# A helical minibinder for cyclic pyranopterin monophosphate synthase

The target is cyclic pyranopterin monophosphate synthase from *Clostridium perfringens*: MDNKLTHFDNKGNAVMVDVSNKNETERIAIATGTVKASSETIELIKSDQIGKGDVLGVARVAGIMAMKNTSNLIPMCHPVMITGSSIDFEIDSEKNEIRITATSKVVHKTGVEMEALTGVSIAALTIYDMCKAVDKRMVIGDIHLVKKLGGKSGEFNF

The starting binder has 80 residues: GRTLAEIERDYWREMDVLGYLLQQTAQRKMQLDRDIDEYGPGSPAAREDYRALAEINRSMYAVLDRIKALEAEYARVAAQ

A model of the two together, with the target as the first chain:
Amino acid sequence: MDNKLTHFDNKGNAVMVDVSNKNETERIAIATGTVKASSETIELIKSDQIGKGDVLGVARVAGIMAMKNTSNLIPMCHPVMITGSSIDFEIDSEKNEIRITATSKVVHKTGVEMEALTGVSIAALTIYDMCKAVDKRMVIGDIHLVKKLGGKSGEFNF
Amino acid sequence: GRTLAEIERDYWREMDVLGYLLQQTAQRKMQLDRDIDEYGPGSPAAREDYRALAEINRSMYAVLDRIKALEAEYARVAAQ
Repeated sequence: MDNKLTHFDNKGNAVMVDVSNKNETERIAIATGTVKASSETIELIKSDQIGKGDVLGVARVAGIMAMKNTSNLIPMCHPVMITGSSIDFEIDSEKNEIRITATSKVVHKTGVEMEALTGVSIAALTIYDMCKAVDKRMVIGDIHLVKKLGGKSGEFNF
Repeated sequence: GRTLAEIERDYWREMDVLGYLLQQTAQRKMQLDRDIDEYGPGSPAAREDYRALAEINRSMYAVLDRIKALEAEYARVAAQ
């Protein structure tokens, strides 16, 4: 069990040792989603990864920014400073699909599931927007929470 | 060391820079689309737009690296 952030006394002894404690602890959420596109669009995206208007690079930045600004988009989310954020892509040329995975981390009293989900959503929309001139039939889908670690409700796995 | 408030202030400043660079990317992509439409995808104008987009992208990753460093610093200070 690696989420051992607890209160410590002046000798470094844990005052509270149960990871179910409500202290500000590291909380991690992982979300995923897909963009399905034509085989031609997938090949264009793959070739752009070497620097000609890098679609996935722009989508990564846009998604990470959306994760950090989720409270401005989702009314029930309070502002939190995310202490770790990443968005990764896997291109599956056989399925003509890009899988997006967002990871958000915080040291806070509340989880970051909505941040991860928002990151995936905006990354997917950014891919759509950048490629829509050549493919208006792209389908964004399969957006869901994959894993949640930390907090008093404990671990979640999809 | 720095306080959480000082770190957070720098973090949001870098977030503003990132937002600006994303806006610049969007504006340059619109110019690229126009230049492709008017002059062709292999034209000097389109090639300059691609080069400019690549340069903005490198700048965005540099900002992201600074943000990641601020996130790590915030986490360390918050855990004290």

The target site has a largely hydrophobic helical face, formed by V58, V61, A62, I64 and M65. Target K68 and the loop and strand spanning M81 to S85 lie toward one end, and a loop carrying K52 lies toward the other. The binder lays two helices across this surface, with Y11, M15, L18 and L22 on helix 1 and M60, L64 and E71 on helix 2.

All structures and binding outcomes here are computational predictions, not assay results. Each variant is made from, and compared with, the best design so far, called the working design.

## The helical face and its flanks

The first variant combines Y50D and E71W on helix 2, and computed binding goes down sharply. Binder Y50 only grazes target K52, whereas E71 forms a salt bridge with target K68 and rests against I82 and T83. The variant cannot be placed reliably, so its contacts are unknown. Replacing the salt bridge with a bulky, neutral ring is a plausible cause, but the two changes are not separated.

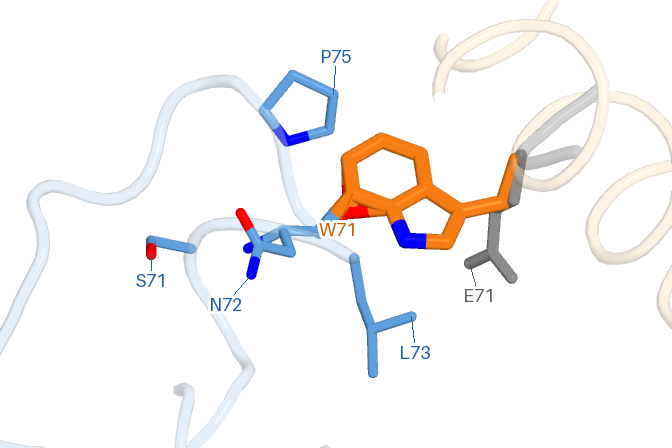
E71W near target S71, N72, L73 and P75, with the old binder laid onto the new pose, the old side chain gray, the new one orange and target residues blue. Each close-up shows one of several predicted models, with close polar atoms joined by dashes; only those that persist from model to model count as bonds in the text.

M15F, on helix 1, leaves computed binding about the same. Methionine lies against target M65 and K68, and phenylalanine reaches I64 as well. Gains may be offset elsewhere: binder Y11 acquires a hydrogen bond to the target I82 backbone but loses its packing against K68. The working design keeps M15.

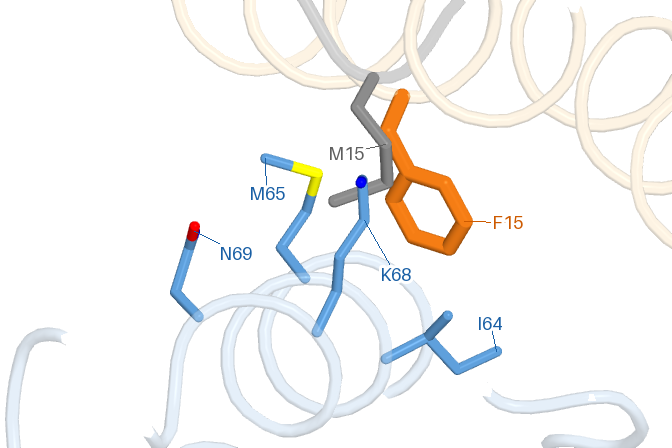
M15F beside target I64, M65, K68 and N69.

Pairing L70R with A75S near the end of helix 2 also makes no clear difference to the score. Binder position 70 skims target M81 with either side chain, while serine at 75 loosens the contact alanine makes with target T83. This edge appears to tolerate polar residues, and neither change is kept.

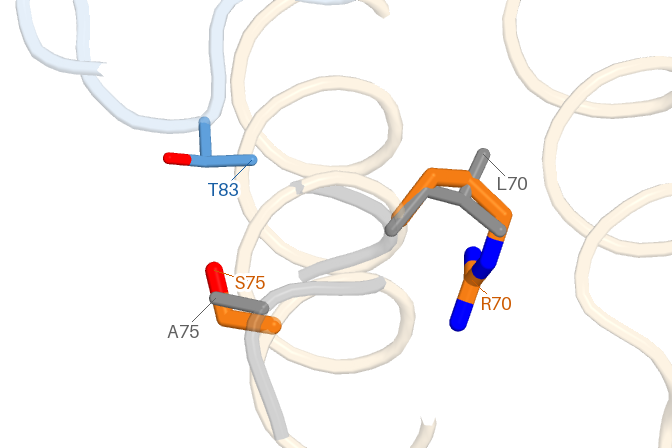
L70R and A75S, shown with target T83.

With Y50E, computed binding holds level. The binder trades a glancing contact with target K52 for one with G51, and the new carboxylate forms no salt bridge. Y50 stays. Tolerance of an acid here points toward E71W as the likelier problem in the first variant, although glutamate and aspartate need not behave alike.

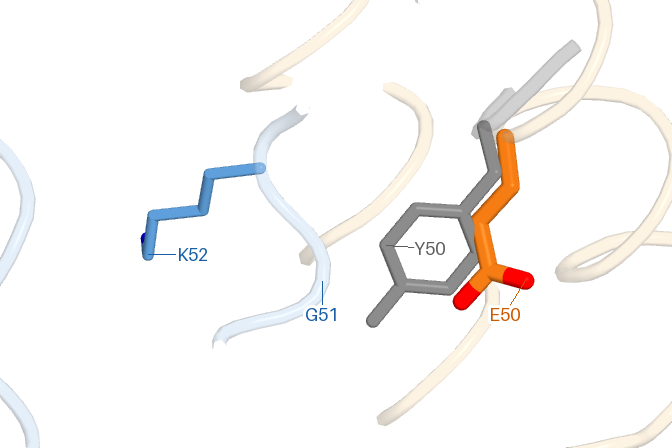
Y50E beside target G51 and K52.

A variant carrying L22A on helix 1 and N57H on helix 2 is inferior by the score. Binder L22 spans target V61, A62 and M65, but alanine reaches only M65. Histidine settles against target V58, which asparagine merely brushes, and the binder shifts position. Reduced coverage of the hydrophobic face is a reasonable explanation, though either change could contribute.

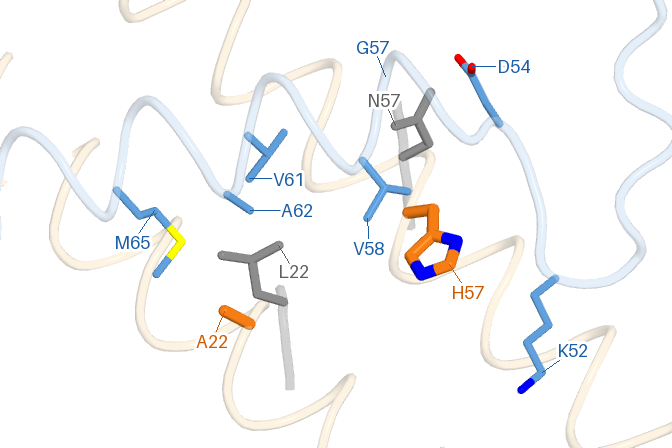
L22A and N57H along the target surface that includes D54, V58, V61, A62 and M65.

Computed binding also goes down with W12F and M15I. Either ring at binder position 12 makes only marginal contact around target K68 and N69. Isoleucine at 15 retains methionine's contact with target K68 but loses M65. Its branched shape may fit poorly, yet the effect cannot be assigned to one change, and binder E8 and M60 lose packing too. The starting sequence remains the working design.

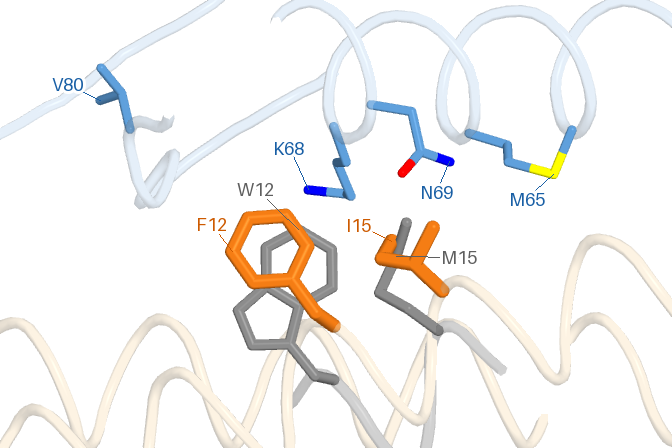
W12F and M15I near target M65, K68, N69 and V80.

T25H, on helix 1, makes computed binding go up. Both threonine and histidine sit against target V58, and the hydrogen bond from binder Y61 to target R60 disappears. The larger ring might cover the valine better, but the contacts do not explain the gain. H25 enters the working design.

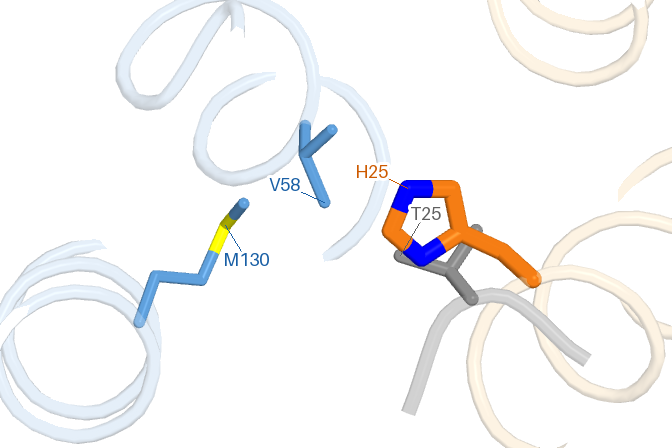
T25H with target V58 and M130.

The combination of W12Y and M15D is superior by the score. In the working design, W12 leans on target K68, and M15 on target M65 and K68. The new tyrosine has no lasting contact, and the aspartate only grazes those two residues. A negative charge near the target lysine may outweigh the lost packing, though neither change is tested alone. Both are carried forward.

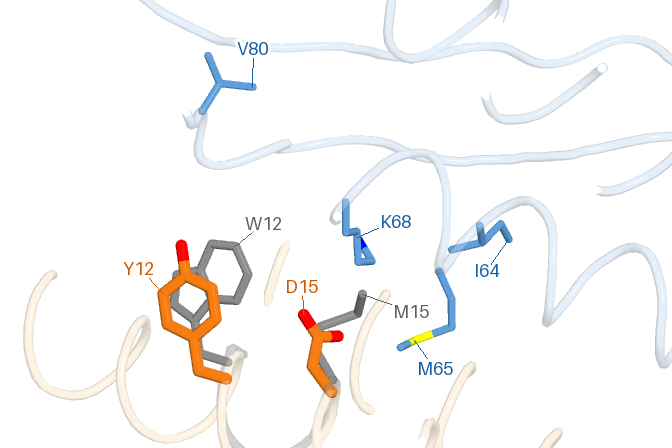
W12Y and M15D near target I64, M65, K68 and V80.

## The surfaces around target D129 and K68

When K29R on helix 1 accompanies K68D on helix 2, computed binding goes down steeply. Binder K29 has no stable partner, whereas arginine lies against target K52 and forms a salt bridge with D129. The binder's own K68 skims target I64 and S85, and its replacement skims R60 and S85. These contacts do not account for the fall. The charge reversal may disturb local electrostatics, or aspartate may destabilize the helix. The pair is dropped.

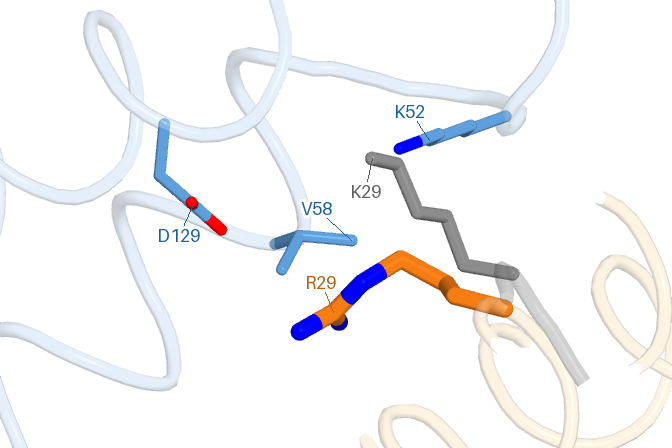
K29R among target K52, V58 and D129.

Y11F together with K29R is inferior by the score. Arginine again bridges to target D129 and touches M130, although it sits close to the like charge of K52. Phenylalanine preserves the packing of binder Y11 against target K68 and M81, but lacks the hydroxyl that hydrogen-bonds to K68. That missing bond is a plausible cost, and neither change is adopted.

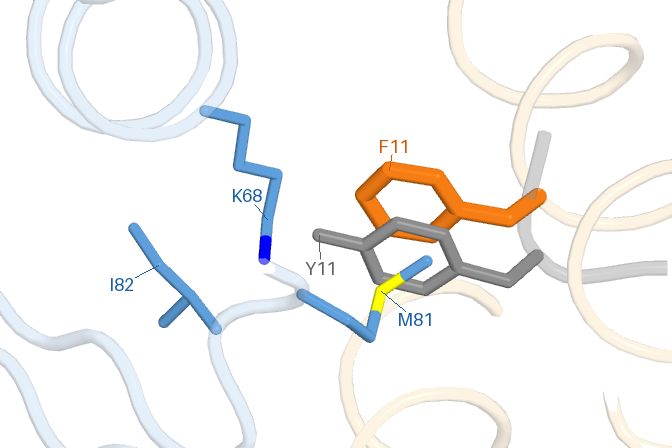
Y11F beside target K68, M81 and I82.

Introducing D15W and H25F sends computed binding far down. Tryptophan presses against target I64, M65 and K68, where aspartate makes little contact, and phenylalanine takes over histidine's contact with target V58. The binder shifts, and its Y11 loses both its hydrogen bond and its packing with target K68. The added bulk may displace more useful interactions than it supplies. D15 and H25 stay.

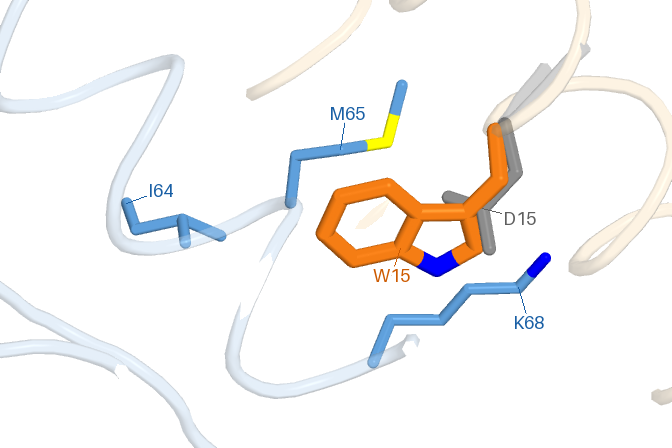
D15W against target I64, M65 and K68.

With K29R and A75L, computed binding goes up slightly. Unlike lysine, arginine reaches target K52 and M130 and pairs with D129. Leucine, like alanine, rests on target T83, but offers more hydrophobic surface. Binder Y11 also gains a hydrogen bond to the target I82 backbone. Both changes join the working design, with their separate shares unknown. Because the D129 salt bridge also appears in the two inferior K29R variants, the accompanying change probably decides the outcome.

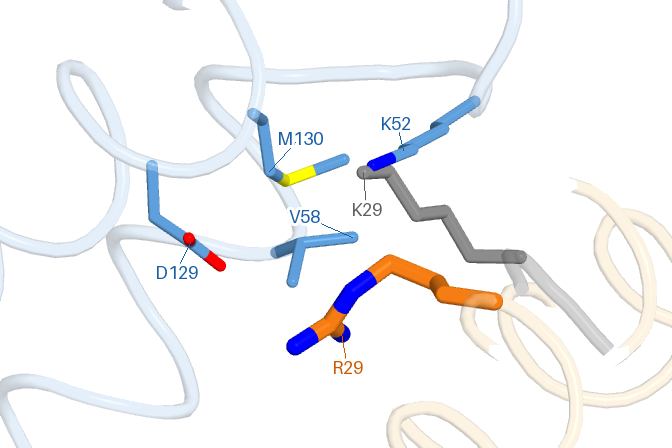
K29R with target K52, V58, D129 and M130.

## The target strand and the interface margin

M60I and E71D, both on helix 2, give a variant that is far inferior by the score. In the working design, M60 contacts target V61. Binder E71 forms a salt bridge with target K68, lies along T83 and G84, and hydrogen-bonds to both the backbone and side chain of S85. No dependable placement emerges for the variant. Aspartate keeps the charge but may be too short to span these partners, and isoleucine may add a cost of its own.

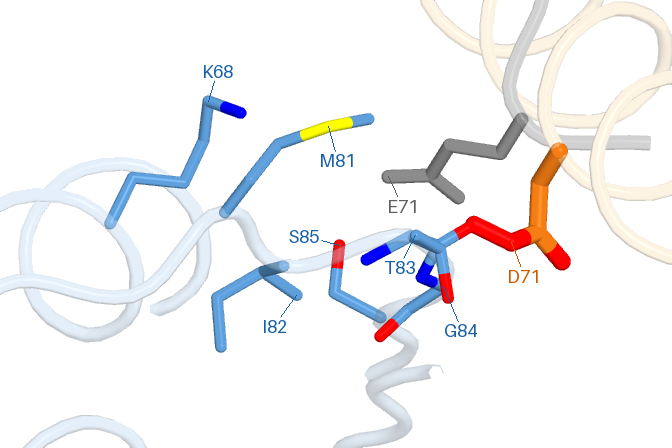
E71D beside target K68 and the segment from M81 to S85.

E71S alone drives computed binding down sharply. Serine retains contact with target T83 but loses the K68 salt bridge, the G84 packing and the hydrogen bonds to S85. This variant isolates binder position 71. Together with the tryptophan and aspartate variants, it suggests that the site needs both the charge and the reach of glutamate. The working design retains E71.

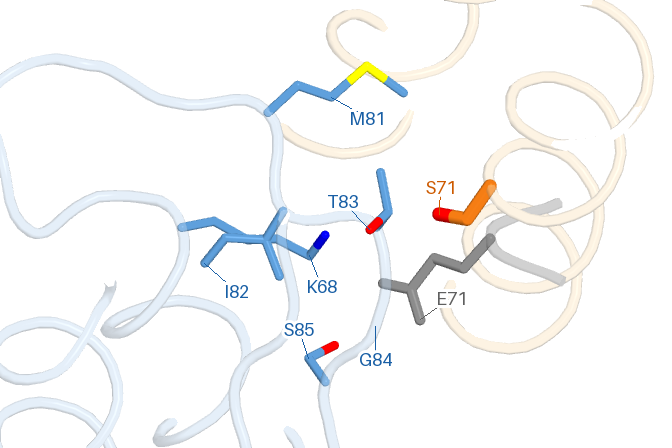
E71S with target K68, M81, I82, T83, G84 and S85.

Q23E, on helix 1, leaves computed binding essentially unchanged. Neither glutamine nor glutamate holds a contact with the target, which probably explains why the added charge matters little. Binder E71 loses its hydrogen bond to the target S85 backbone without evident cost. The change is not kept.

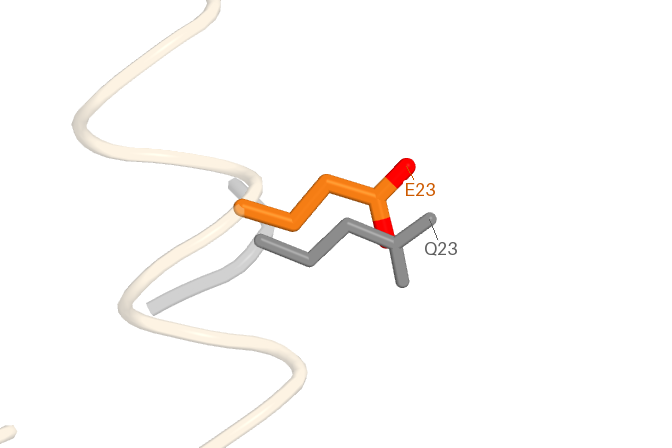
Q23E, with no target residue close enough to draw.

## The interface as a whole

The best design overall carries W12Y, M15D, T25H, K29R and A75L: GRTLAEIERDYYREDDVLGYLLQQHAQRRMQLDRDIDEYGPGSPAAREDYRALAEINRSMYAVLDRIKALEAEYLRVAAQ

It is far superior to the starting binder by the score, and its interface is predicted with moderate confidence.

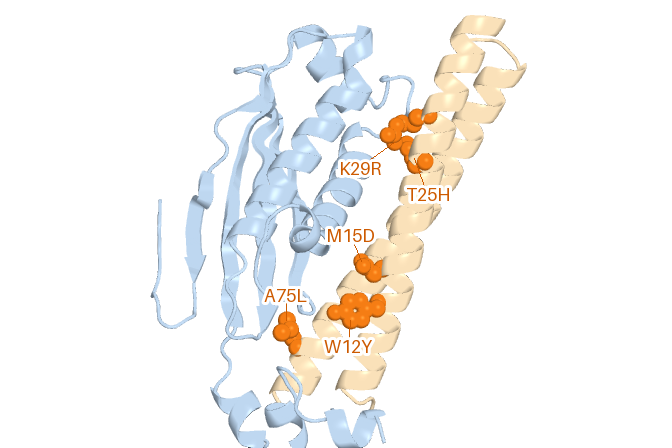
The whole complex, with the target pale blue, the binder pale orange and side chains that differ from the start as orange spheres.

The predictions favor a hydrophobic center with specific polar contacts at each end. In the center, binder L18, L22, M60 and L64 cover the target face around V61, I64 and M65. Histidine is preferred to threonine at binder position 25, beside target V58.

At one end, the clearest preference is for glutamate at binder position 71, linking target K68 to S85. In the best model, that lysine also makes a hydrogen bond with binder Y11 and a salt bridge with binder D15, while binder Y74 and L75 cover target T83. At the other end, binder R29 pairs with target D129, although its benefit alone is untested.

The predictions argue most directly against replacing binder E71. On the less certain evidence of paired changes, they also disfavor trimming L22, removing the Y11 hydroxyl, placing aspartate at binder position 68, or combining large hydrophobic rings at binder positions 15 and 25.